Substitutions in an antibody Fv against a thioredoxin family protein

The target is a thioredoxin family protein from Candidatus Methanofastidiosa.

Target sequence: MEFYGAECPTCKEMEKHLLKLKEVEGIEVTQFEVWHNSINQSIMMKYAKSRCMGVPFLFNKKNETFLCGLHDYESVKNWAKGVKE

Starting Fv, numbered sequentially along each chain: VH: QVQLPESGPRLVKPSETLSLTCSVSGESVSRFLVVWTWIRQHPGKGLEWIGNIMGPENIAYSPSLKTRLTISIDTSKNQFYLRLNSATAADTAVYYCARSRNDKKHKGYGMGALDVWGQGTTVTVSS VL: DIVMTQSPLSLPVTPGEPASISCRSSQSLSKKIKNIRRDWYLQKPGQSPQLLIYLVSNRFSGVPDRFSGSGSGTYFTLKISRVEAEDVGVYYCMQVVQVPITFGQGTKVEIK

Modelled complex:
């Protein structure tokens, strides 16, 4: 899952990583816009507790790993593939 | 305009609890992706981060203070609070509350920059 | 913990001349994260700190263009192209990449 703001500059950079992740690795990340969607805000607050206070926020429900803020493509790929560290 | 006056006792005895209030005006304390922060400054020293809160359940504490520290929000009063148990002379400082926003104006990135600060309140811990 | 070390700690300046303040982190802050939050604050005498530069190089609203920030990795710089008398005070760098959030020790800028 990714939580993002539609007008967020760092989220726009993360989108480039997610597009590459889909094209190269075939992994699609479900995205939740939180700057304008109150339902998605409530969902984010559930998972961001003690993990992250902003966007972009990536969270894997299966293994509870996360990335808070903009990370490079290699870090996003490792997170998406379940690679710890 | 957003304003963040700090209030609380100016004198605290050793071993007692240091309790401060930040009264928020011009914005809801519960606004999404707004982070409320406590900072202190010891006499003649630099700035020290104490902790921050985004909503009632998303809290981060300074590891050096964590065992004595509670930060909380009251949405009905539009306030957030600092409680520091077992005060010592080392807790004597000016205490600031501050706000950061994670929105389009502040370029949305983790915890944002501290763009609004209170005037500060001096707390002395002394016998 | 990430230690932020500022240099110099005291900076006497002549108005109209350039000034430069450096901030070094004990660990690289841009290794895996782009546009890392490094901010500069100014605390004028008797006042609360105020935001000057955010995200390394962005001037906050109302900050004169004589102020600029740059840096990457462990090394960050605040520059004032032509110091004015109103620029006196203590300058702090801050990192928010990881908890605990940490400030530099401060650089006191004063008129020579």
């Amino acid at each position: 899952m990714e939580f993002y703001g539609a007008e967020c500059p760092t989220c726009k950079e993360m989108e480039k990583h997610l597009l590459k992740l889909k094209e190269v690795e075939g992994i699609e990340v479900t995205q939740f816009e939180v700057w304008h969607n109150s339902i998605n805000q409530s969902i984010m607050m559930k998972y961001a507790k003690s993990r992250c206070m902003g966007v972009p926020f990536l969270f894997n429900k299966k293994n509870e790993t996360f990335l808070c803020g903009l990370h490079d493509y290699e870090s996003v790929k490792n997170w998406a593939k379940g690679v710890k560290e | 305009q957003v304003q963040l006056p700090e209030s609380g006792p100016r004198l605290v005895k050793p071993s007692e609890t240091l309790s401060l209030t930040c009264s928020v005006s011009g914005e809801s304390v519960s606004r999404f992706l707004v982070v409320w922060t406590w900072i202190r400054q010891h006499p003649g020293k630099g700035l020290e981060w104490i902790g921050n809160i985004m909503g009632p359940e998303n809290i981060a504490y300074s590891p050096s203070l964590k065992t004595r520290l509670t930060i909380s929000i009251d949405t009905s009063k539009n306030q957030f609070y600092l409680r520091l148990n077992s005060a010592t002379a080392a807790d004597t400082a000016v205490y600031y509350c501050a706000r950061s926003r994670n929105d389009k104006k502040h370029k949305g990135y983790g915890m944002g920059a501290l763009d609004v600060w209170g005037q500060g309140t001096t707390v002395t811990v002394s016998s | 913990d990430i230690v932020m070390t500022q240099s110099p700690l005291s900076l006497p300046v002549t108005p109209g001349e350039p000034a430069s303040i450096s901030c070094r982190s004990s660990q690289s802050l841009s290794k895996k994260i782009k546009n890392i939050r490094r901010d500069w604050y100014l605390q004028k005498p008797g006042q609360s700190p105020q935001l000057l530069i955010y995200l390394v190089s962005n001037r906050f609203s109302g900050v004169p263009d004589r102020f600029s920030g740059s840096g990457s990795g462990t090394y960050f710089t605040l520059k004032i192209s032509r110091v004015e008398a109103e620029d006196v005070g203590v300058y702090y760098c801050m990192q928010v990449v990881q908890v605990p959030i940490t400030f530099g020790q401060g650089t006191k800028v004063e008129i020579k």

All structures and changes in binding described here are computed predictions, not measurements.

The first variant is H:Y109F (H: and L: mark the antibody's heavy and light chains; target residues have no prefix). H:Y109, in CDR-H3, rests against G69 and L70. Predicted binding is essentially unchanged, so the starting design remains the running best. The phenylalanine lies against T10 instead, and the tyrosine hydroxyl appears dispensable.

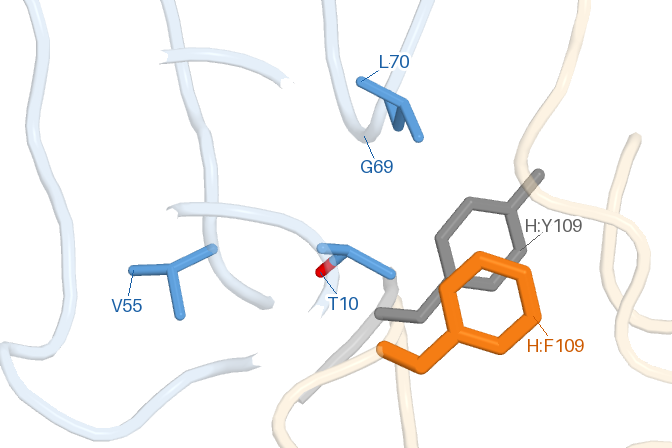
H:Y109F near T10, V55, G69 and L70, with the old side chain gray, the new one orange and target residues blue. The close-ups each come from a single predicted structure, whose polar contacts are dashed; the text follows the consensus of the predictions, so the two can differ.

H:N52Y+H:I59T alters two CDR-H2 residues, of which H:N52 packs against M53 and H:I59 only grazes it. The variant scores below the running best. It cannot be placed reliably on the target, so its contacts are unknown, though tyrosine may be too bulky beside M53.

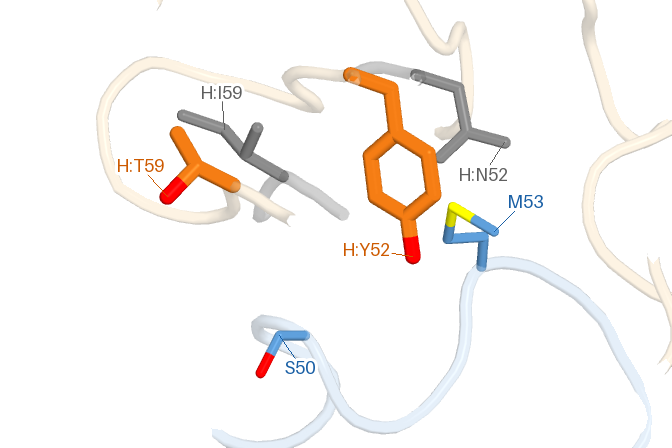
H:N52Y+H:I59T with target residues S50 and M53.

H:D103F replaces a CDR-H3 aspartate that brushes W35. Predicted binding is greatly reduced, and no dependable binding mode emerges. So faint a contact does not explain the loss; perhaps the aspartate supports the shape of the loop.

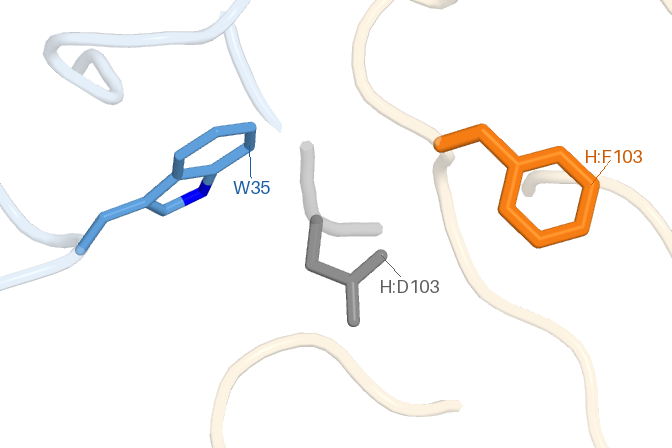
H:D103F beside the target's W35.

In H:G55R+L:K34T, the CDR-H2 glycine has no consistent target contact, while the CDR-L1 lysine lies on L70. The pair ranks worse. Its placement is uncertain, and neither substitution can be blamed alone.

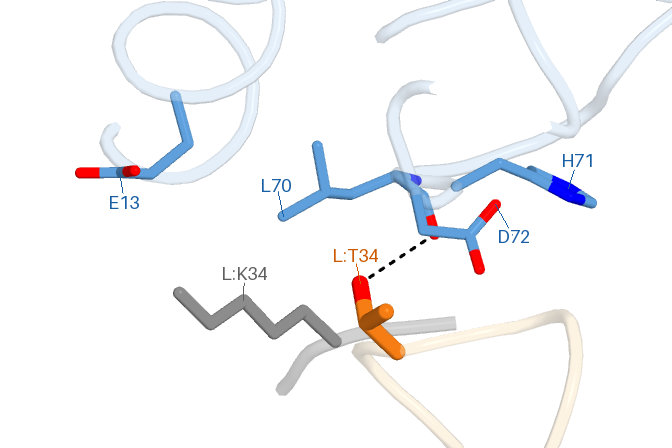
L:K34T with E13, L70, H71 and D72.

H:V35T+H:M54F changes two hydrophobic residues that pack against M53, from CDR-H1 and CDR-H2 respectively. This variant is expected to be a much weaker binder. There is no trustworthy model of the complex, but added polarity or a rigid ring could each spoil the fit around M53.

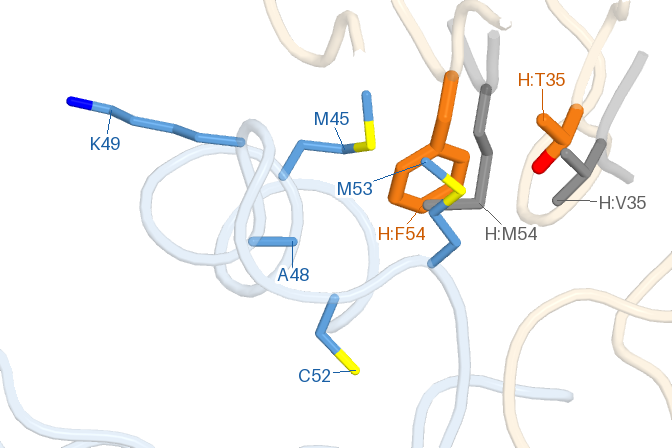
H:V35T+H:M54F with M45, A48, K49, C52 and M53.

H:G108A adds a methyl group to a CDR-H3 glycine that lightly touches T10, W35 and V55. The substitution is predicted to be harmless, but brings no gain and is not kept. The alanine has no lasting contact. H:Y109 gains C8 and W35, which may offset the loss of H:L33's packing against G54 and of the backbone hydrogen bond from H:N102 to W35.

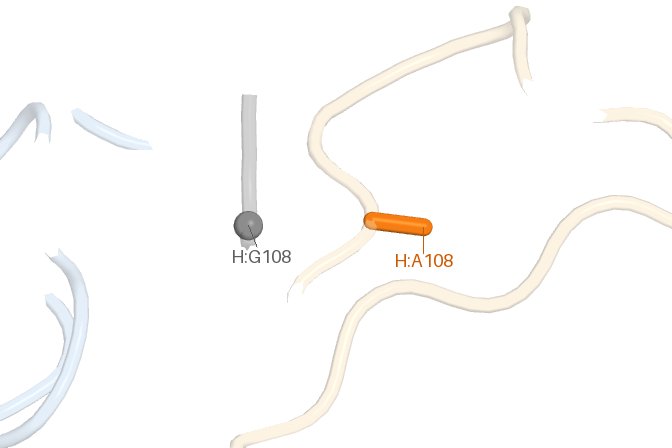
The site of H:G108A, with no target residue close enough to be drawn.

H:N102Q+H:M111F also lies in CDR-H3. H:N102 packs against G54 and hydrogen bonds to W35 through its backbone, whereas H:M111 has no regular partner on the target. Predicted binding is improved, and this becomes the running best. H:Q102 touches W35 and V55 and hydrogen bonds to the V55 backbone, H:F111 reaches M53, and L:K34 gains contact with D72. The longer amide and the extra nonpolar surface against M53 could both contribute.

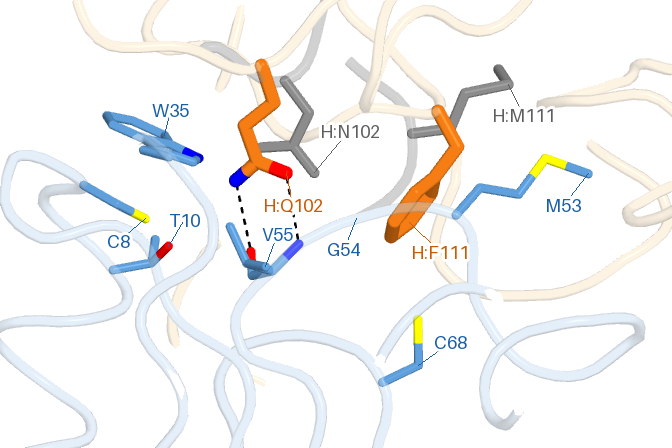
H:N102Q+H:M111F with target residues including W35, M53, G54 and V55.

Next comes H:F32L+H:I53G+H:D103N+H:K104N. H:F32, in CDR-H1, covers V34, Q41 and M45, and H:K104 lies against E7; H:I53 and H:D103 skim M53 and W35, respectively. The variant scores far below the running best and has no reliable pose. Losing the aromatic ring or loosening CDR-H2 with glycine are plausible causes, but the effects cannot be separated.

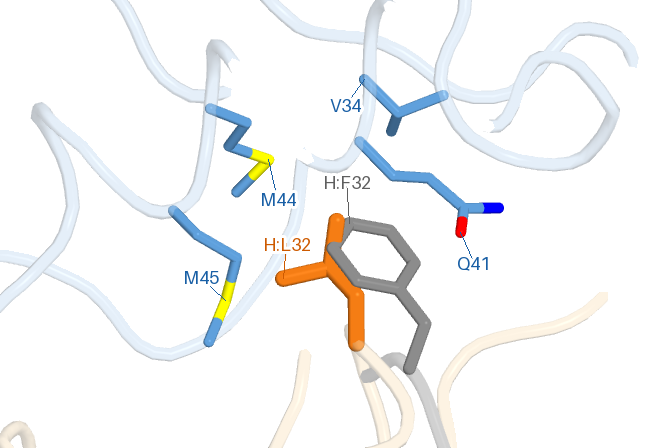
H:F32L with V34, Q41, M44 and M45.

H:I53F+L:K31Q replaces two residues in marginal contact, H:I53 with M53 and L:K31, in CDR-L1, with D72. Together they are predicted to be very harmful. The binding geometry is unresolved, and the old contacts offer little explanation.

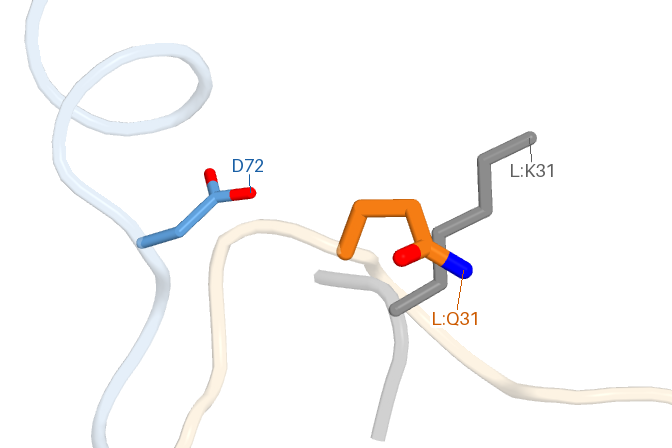
L:K31Q beside the target's D72.

H:F32R+H:I53V+H:E57N+L:K34R spans three loops. Beforehand, H:F32 sits on V34, Q41 and M45, H:I53 grazes M53, H:E57 forms a salt bridge with K49, and L:K34 touches L70 and D72. The variant ranks far worse and cannot be positioned with confidence. Putting a charge on a largely nonpolar patch and removing a salt bridge may both be costly.

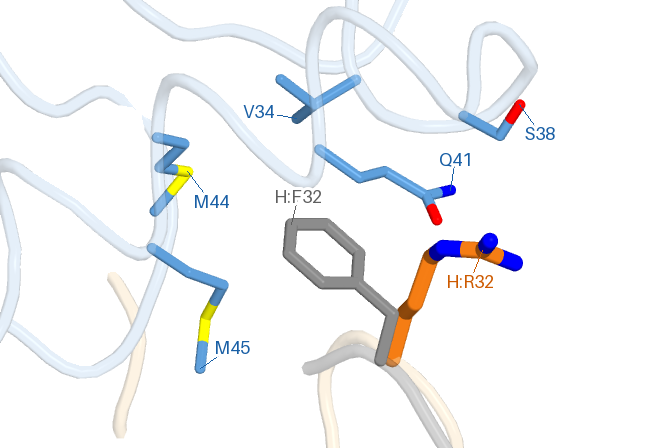
H:F32R with V34, S38, Q41, M44 and M45.

L:K34G+L:R37Q+L:Q98E+L:P100L is confined to the light chain. In CDR-L1, L:K34 contacts L70 and D72, and L:R37 hydrogen bonds to the C68 backbone; in CDR-L3, neither L:Q98 nor L:P100 steadily engages the target. The variant scores above the running best, and all four substitutions are carried forward. L:G34 only brushes L70 and H71, and L:Q37 and L:L100 make no stable contact. However, L:E98 now packs against F66 and C68, and its neighbour L:V99 against C52 and M53. The set seems to trade CDR-L1 contacts for more useful ones from CDR-L3, though no single substitution can be credited.

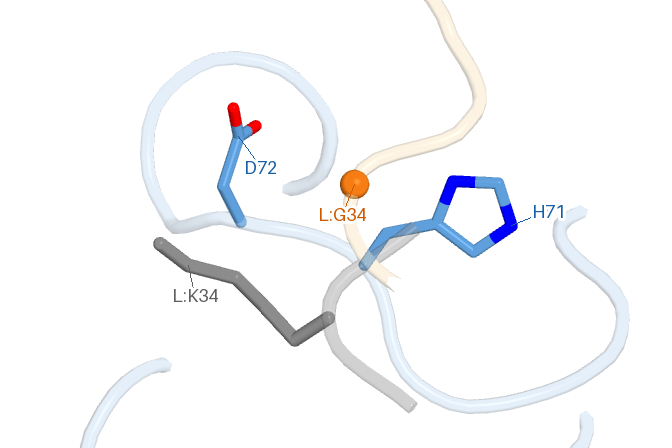
L:K34G with H71 and D72.

L:L55R places a positive charge in CDR-L2, where the leucine has no persistent target contact. The variant ranks about level with the running best and is not adopted. The arginine just reaches P9 and T10, probably too lightly to matter.

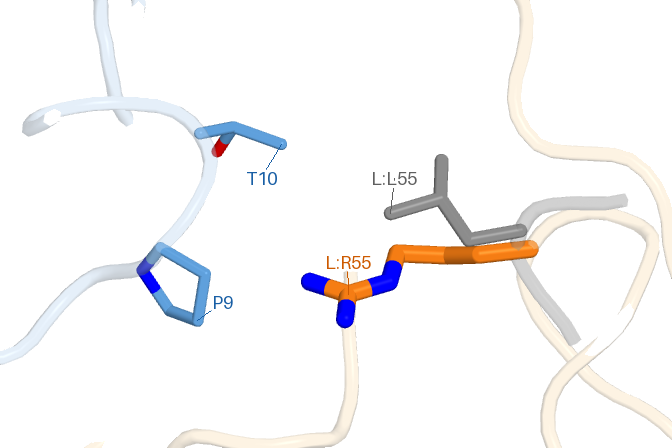
L:L55R with P9 and T10.

L:L55Y replaces the same unengaged leucine with an aromatic residue. This variant is expected to be a stronger binder and becomes the running best. The tyrosine packs against T10. Its broad, rigid ring probably supplies a contact surface that neither the shorter leucine nor the flexible arginine provides.

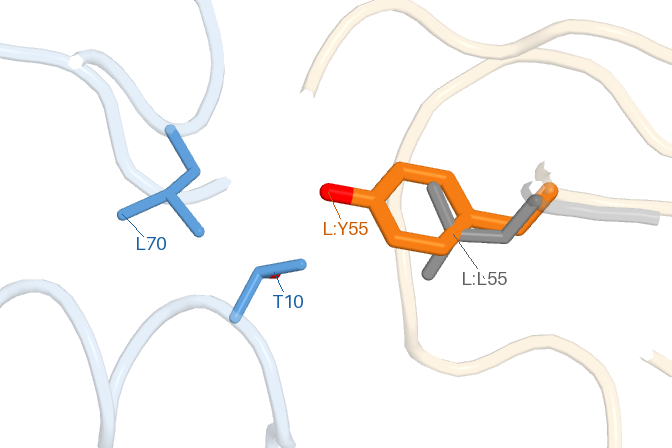
L:L55Y with T10 and L70.

The next variant is H:N58M+H:Q102W+H:G108M+L:N35H. H:N58, in CDR-H2, hydrogen bonds to the backbone of A48, S50 and C52 and touches K49 and M53. H:Q102 packs against V55 and bonds to its backbone, H:G108 skims C8, P9, T10 and W35, and L:N35 rests on L70. Predicted binding is sharply reduced. H:M58 now touches M45, A48 and M53, H:W102 touches W35, L:H35 touches T10, and H:M108 finds no steady partner. H:L33 shifts from G54 and V55 to W35, and H:V35 loses M53. The hydrogen bonds at H:58 and H:102 are gone, and the new contacts, including a backbone bond between L:K32 and D72, apparently cannot compensate.

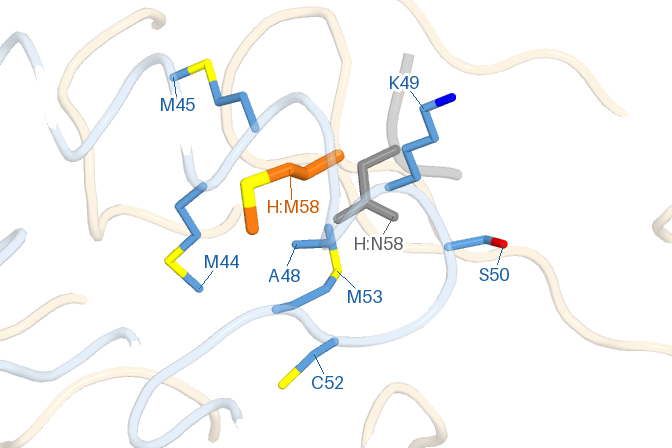
H:N58M with target residues including M45, A48, S50, C52 and M53.

L:R38L+L:Y55L replaces a CDR-L1 arginine with no consistent target contact and returns the tyrosine on T10 to leucine. The pair ranks worse. Neither leucine holds a contact, and H:Y109 loses its current packing against P9 and its backbone hydrogen bond to T10, although H:K107 gains P9 and H:L33 gains W35. This fits the earlier benefit of L:Y55, but L:R38L may share responsibility.

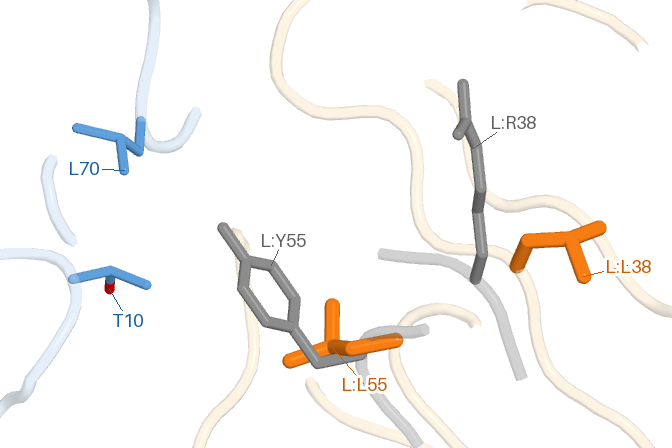
L:R38L+L:Y55L with T10 and L70.

H:F32E exchanges the ring lying across V34, Q41, M44 and M45 for an acidic side chain. It scores far below the running best. The glutamate contacts Q41 and hydrogen bonds to S42 but leaves the three nonpolar residues. H:L33 moves from G54 and V55 to V34 and Q41, and H:Q102 loses its bond to V55. This single substitution suggests that the phenylalanine anchors the surrounding interface, consistent with the earlier variants containing leucine or arginine here.

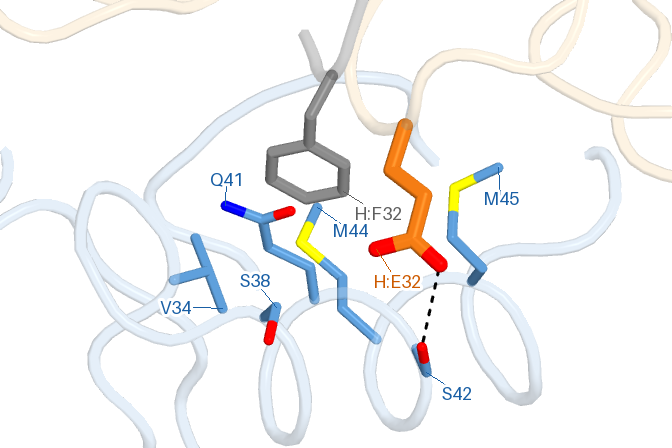
H:F32E with V34, S38, Q41, S42, M44 and M45.

In H:G55T+H:N58T, the glycine grazes M45 and the asparagine bonds to the backbone of A48, S50 and C52. The variant is expected to be a far weaker binder. H:T55 packs against M45 and H:T58 still touches K49 and M53, but the backbone bonds disappear, along with the salt bridge from H:E57 to K49 and the contact of L:V99 with R51. Threonine probably lacks the reach and geometry of the amide, though replacing glycine could also distort the loop.

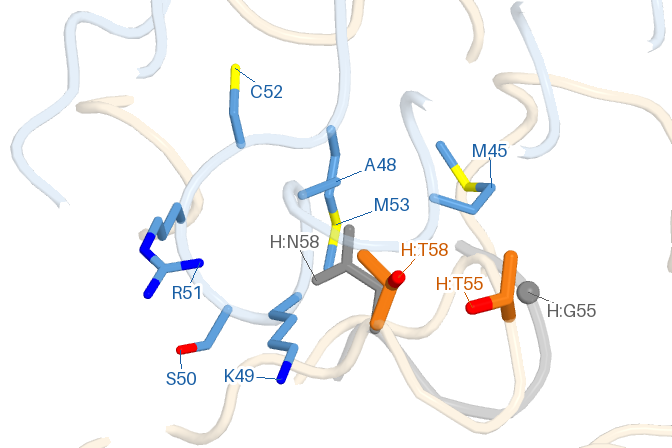
H:G55T+H:N58T with M45 and the target segment from A48 to M53.

H:F111I puts a branched aliphatic side chain in place of the ring against M53. The substitution is predicted to be harmful. Isoleucine scarcely reaches M53. H:K104 loses E7 and H:Y109 loses P9 and its bond to T10, while H:G108 gains a backbone bond to T10 and H:Q102 gains G54. Hydrophobicity alone seems insufficient here without the size and shape of the ring.

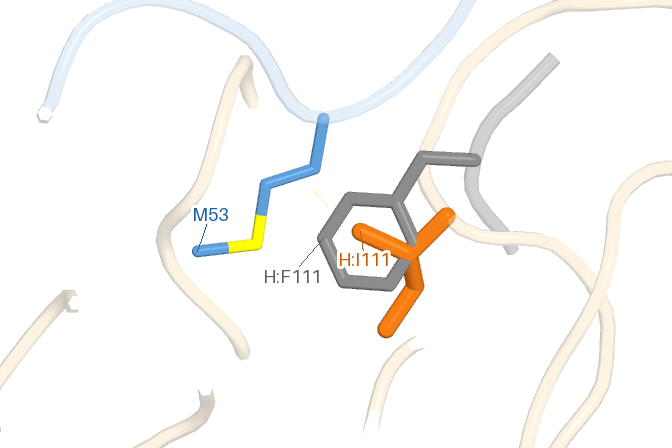
H:F111I beside the target's M53.

The best design overall carries H:N102Q+H:M111F and L:K34G+L:R37Q+L:L55Y+L:Q98E+L:P100L. It ranks far better than the starting design, and its interface is predicted with confidence.

Final Fv: VH: QVQLPESGPRLVKPSETLSLTCSVSGESVSRFLVVWTWIRQHPGKGLEWIGNIMGPENIAYSPSLKTRLTISIDTSKNQFYLRLNSATAADTAVYYCARSRQDKKHKGYGFGALDVWGQGTTVTVSS VL: DIVMTQSPLSLPVTPGEPASISCRSSQSLSKKIGNIQRDWYLQKPGQSPQLLIYYVSNRFSGVPDRFSGSGSGTYFTLKISRVEAEDVGVYYCMQVVEVLITFGQGTKVEIK

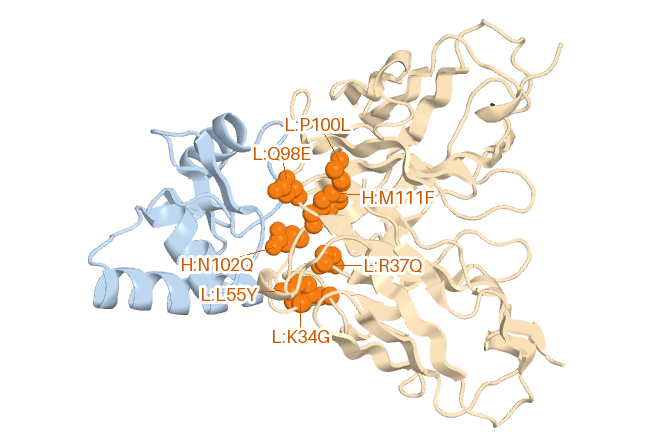
The final complex, with the target pale blue, the binder pale orange and side chains that differ from the start as orange spheres.

The predictions favor a binder that covers two largely nonpolar sites on this target. One takes phenylalanine at H:32, across V34, Q41, M44 and M45. The other is M53, surrounded by H:V35, H:N52, H:M54, H:N58, L:V99 and H:F111, where the ring does better than isoleucine. A further aromatic residue, tyrosine at L:55, adds packing against T10.

They also favor amides that reach the target's backbone: asparagine at H:58 for A48, S50 and C52, and glutamine at H:102 for V55. Glutamate at H:57 pairs with K49, and glutamate at L:98 lies against F66 and C68. These four preferences are less certain, because each position changes only alongside others.

By the same predictions, the things to avoid are charge at H:32, phenylalanine in place of H:D103, and combinations that sacrifice the heavy chain's hydrogen bonds to the target backbone or put larger rings at H:52 to H:54 near M53. Conservative changes at H:108 and H:109 appear tolerated but bring no predicted gain.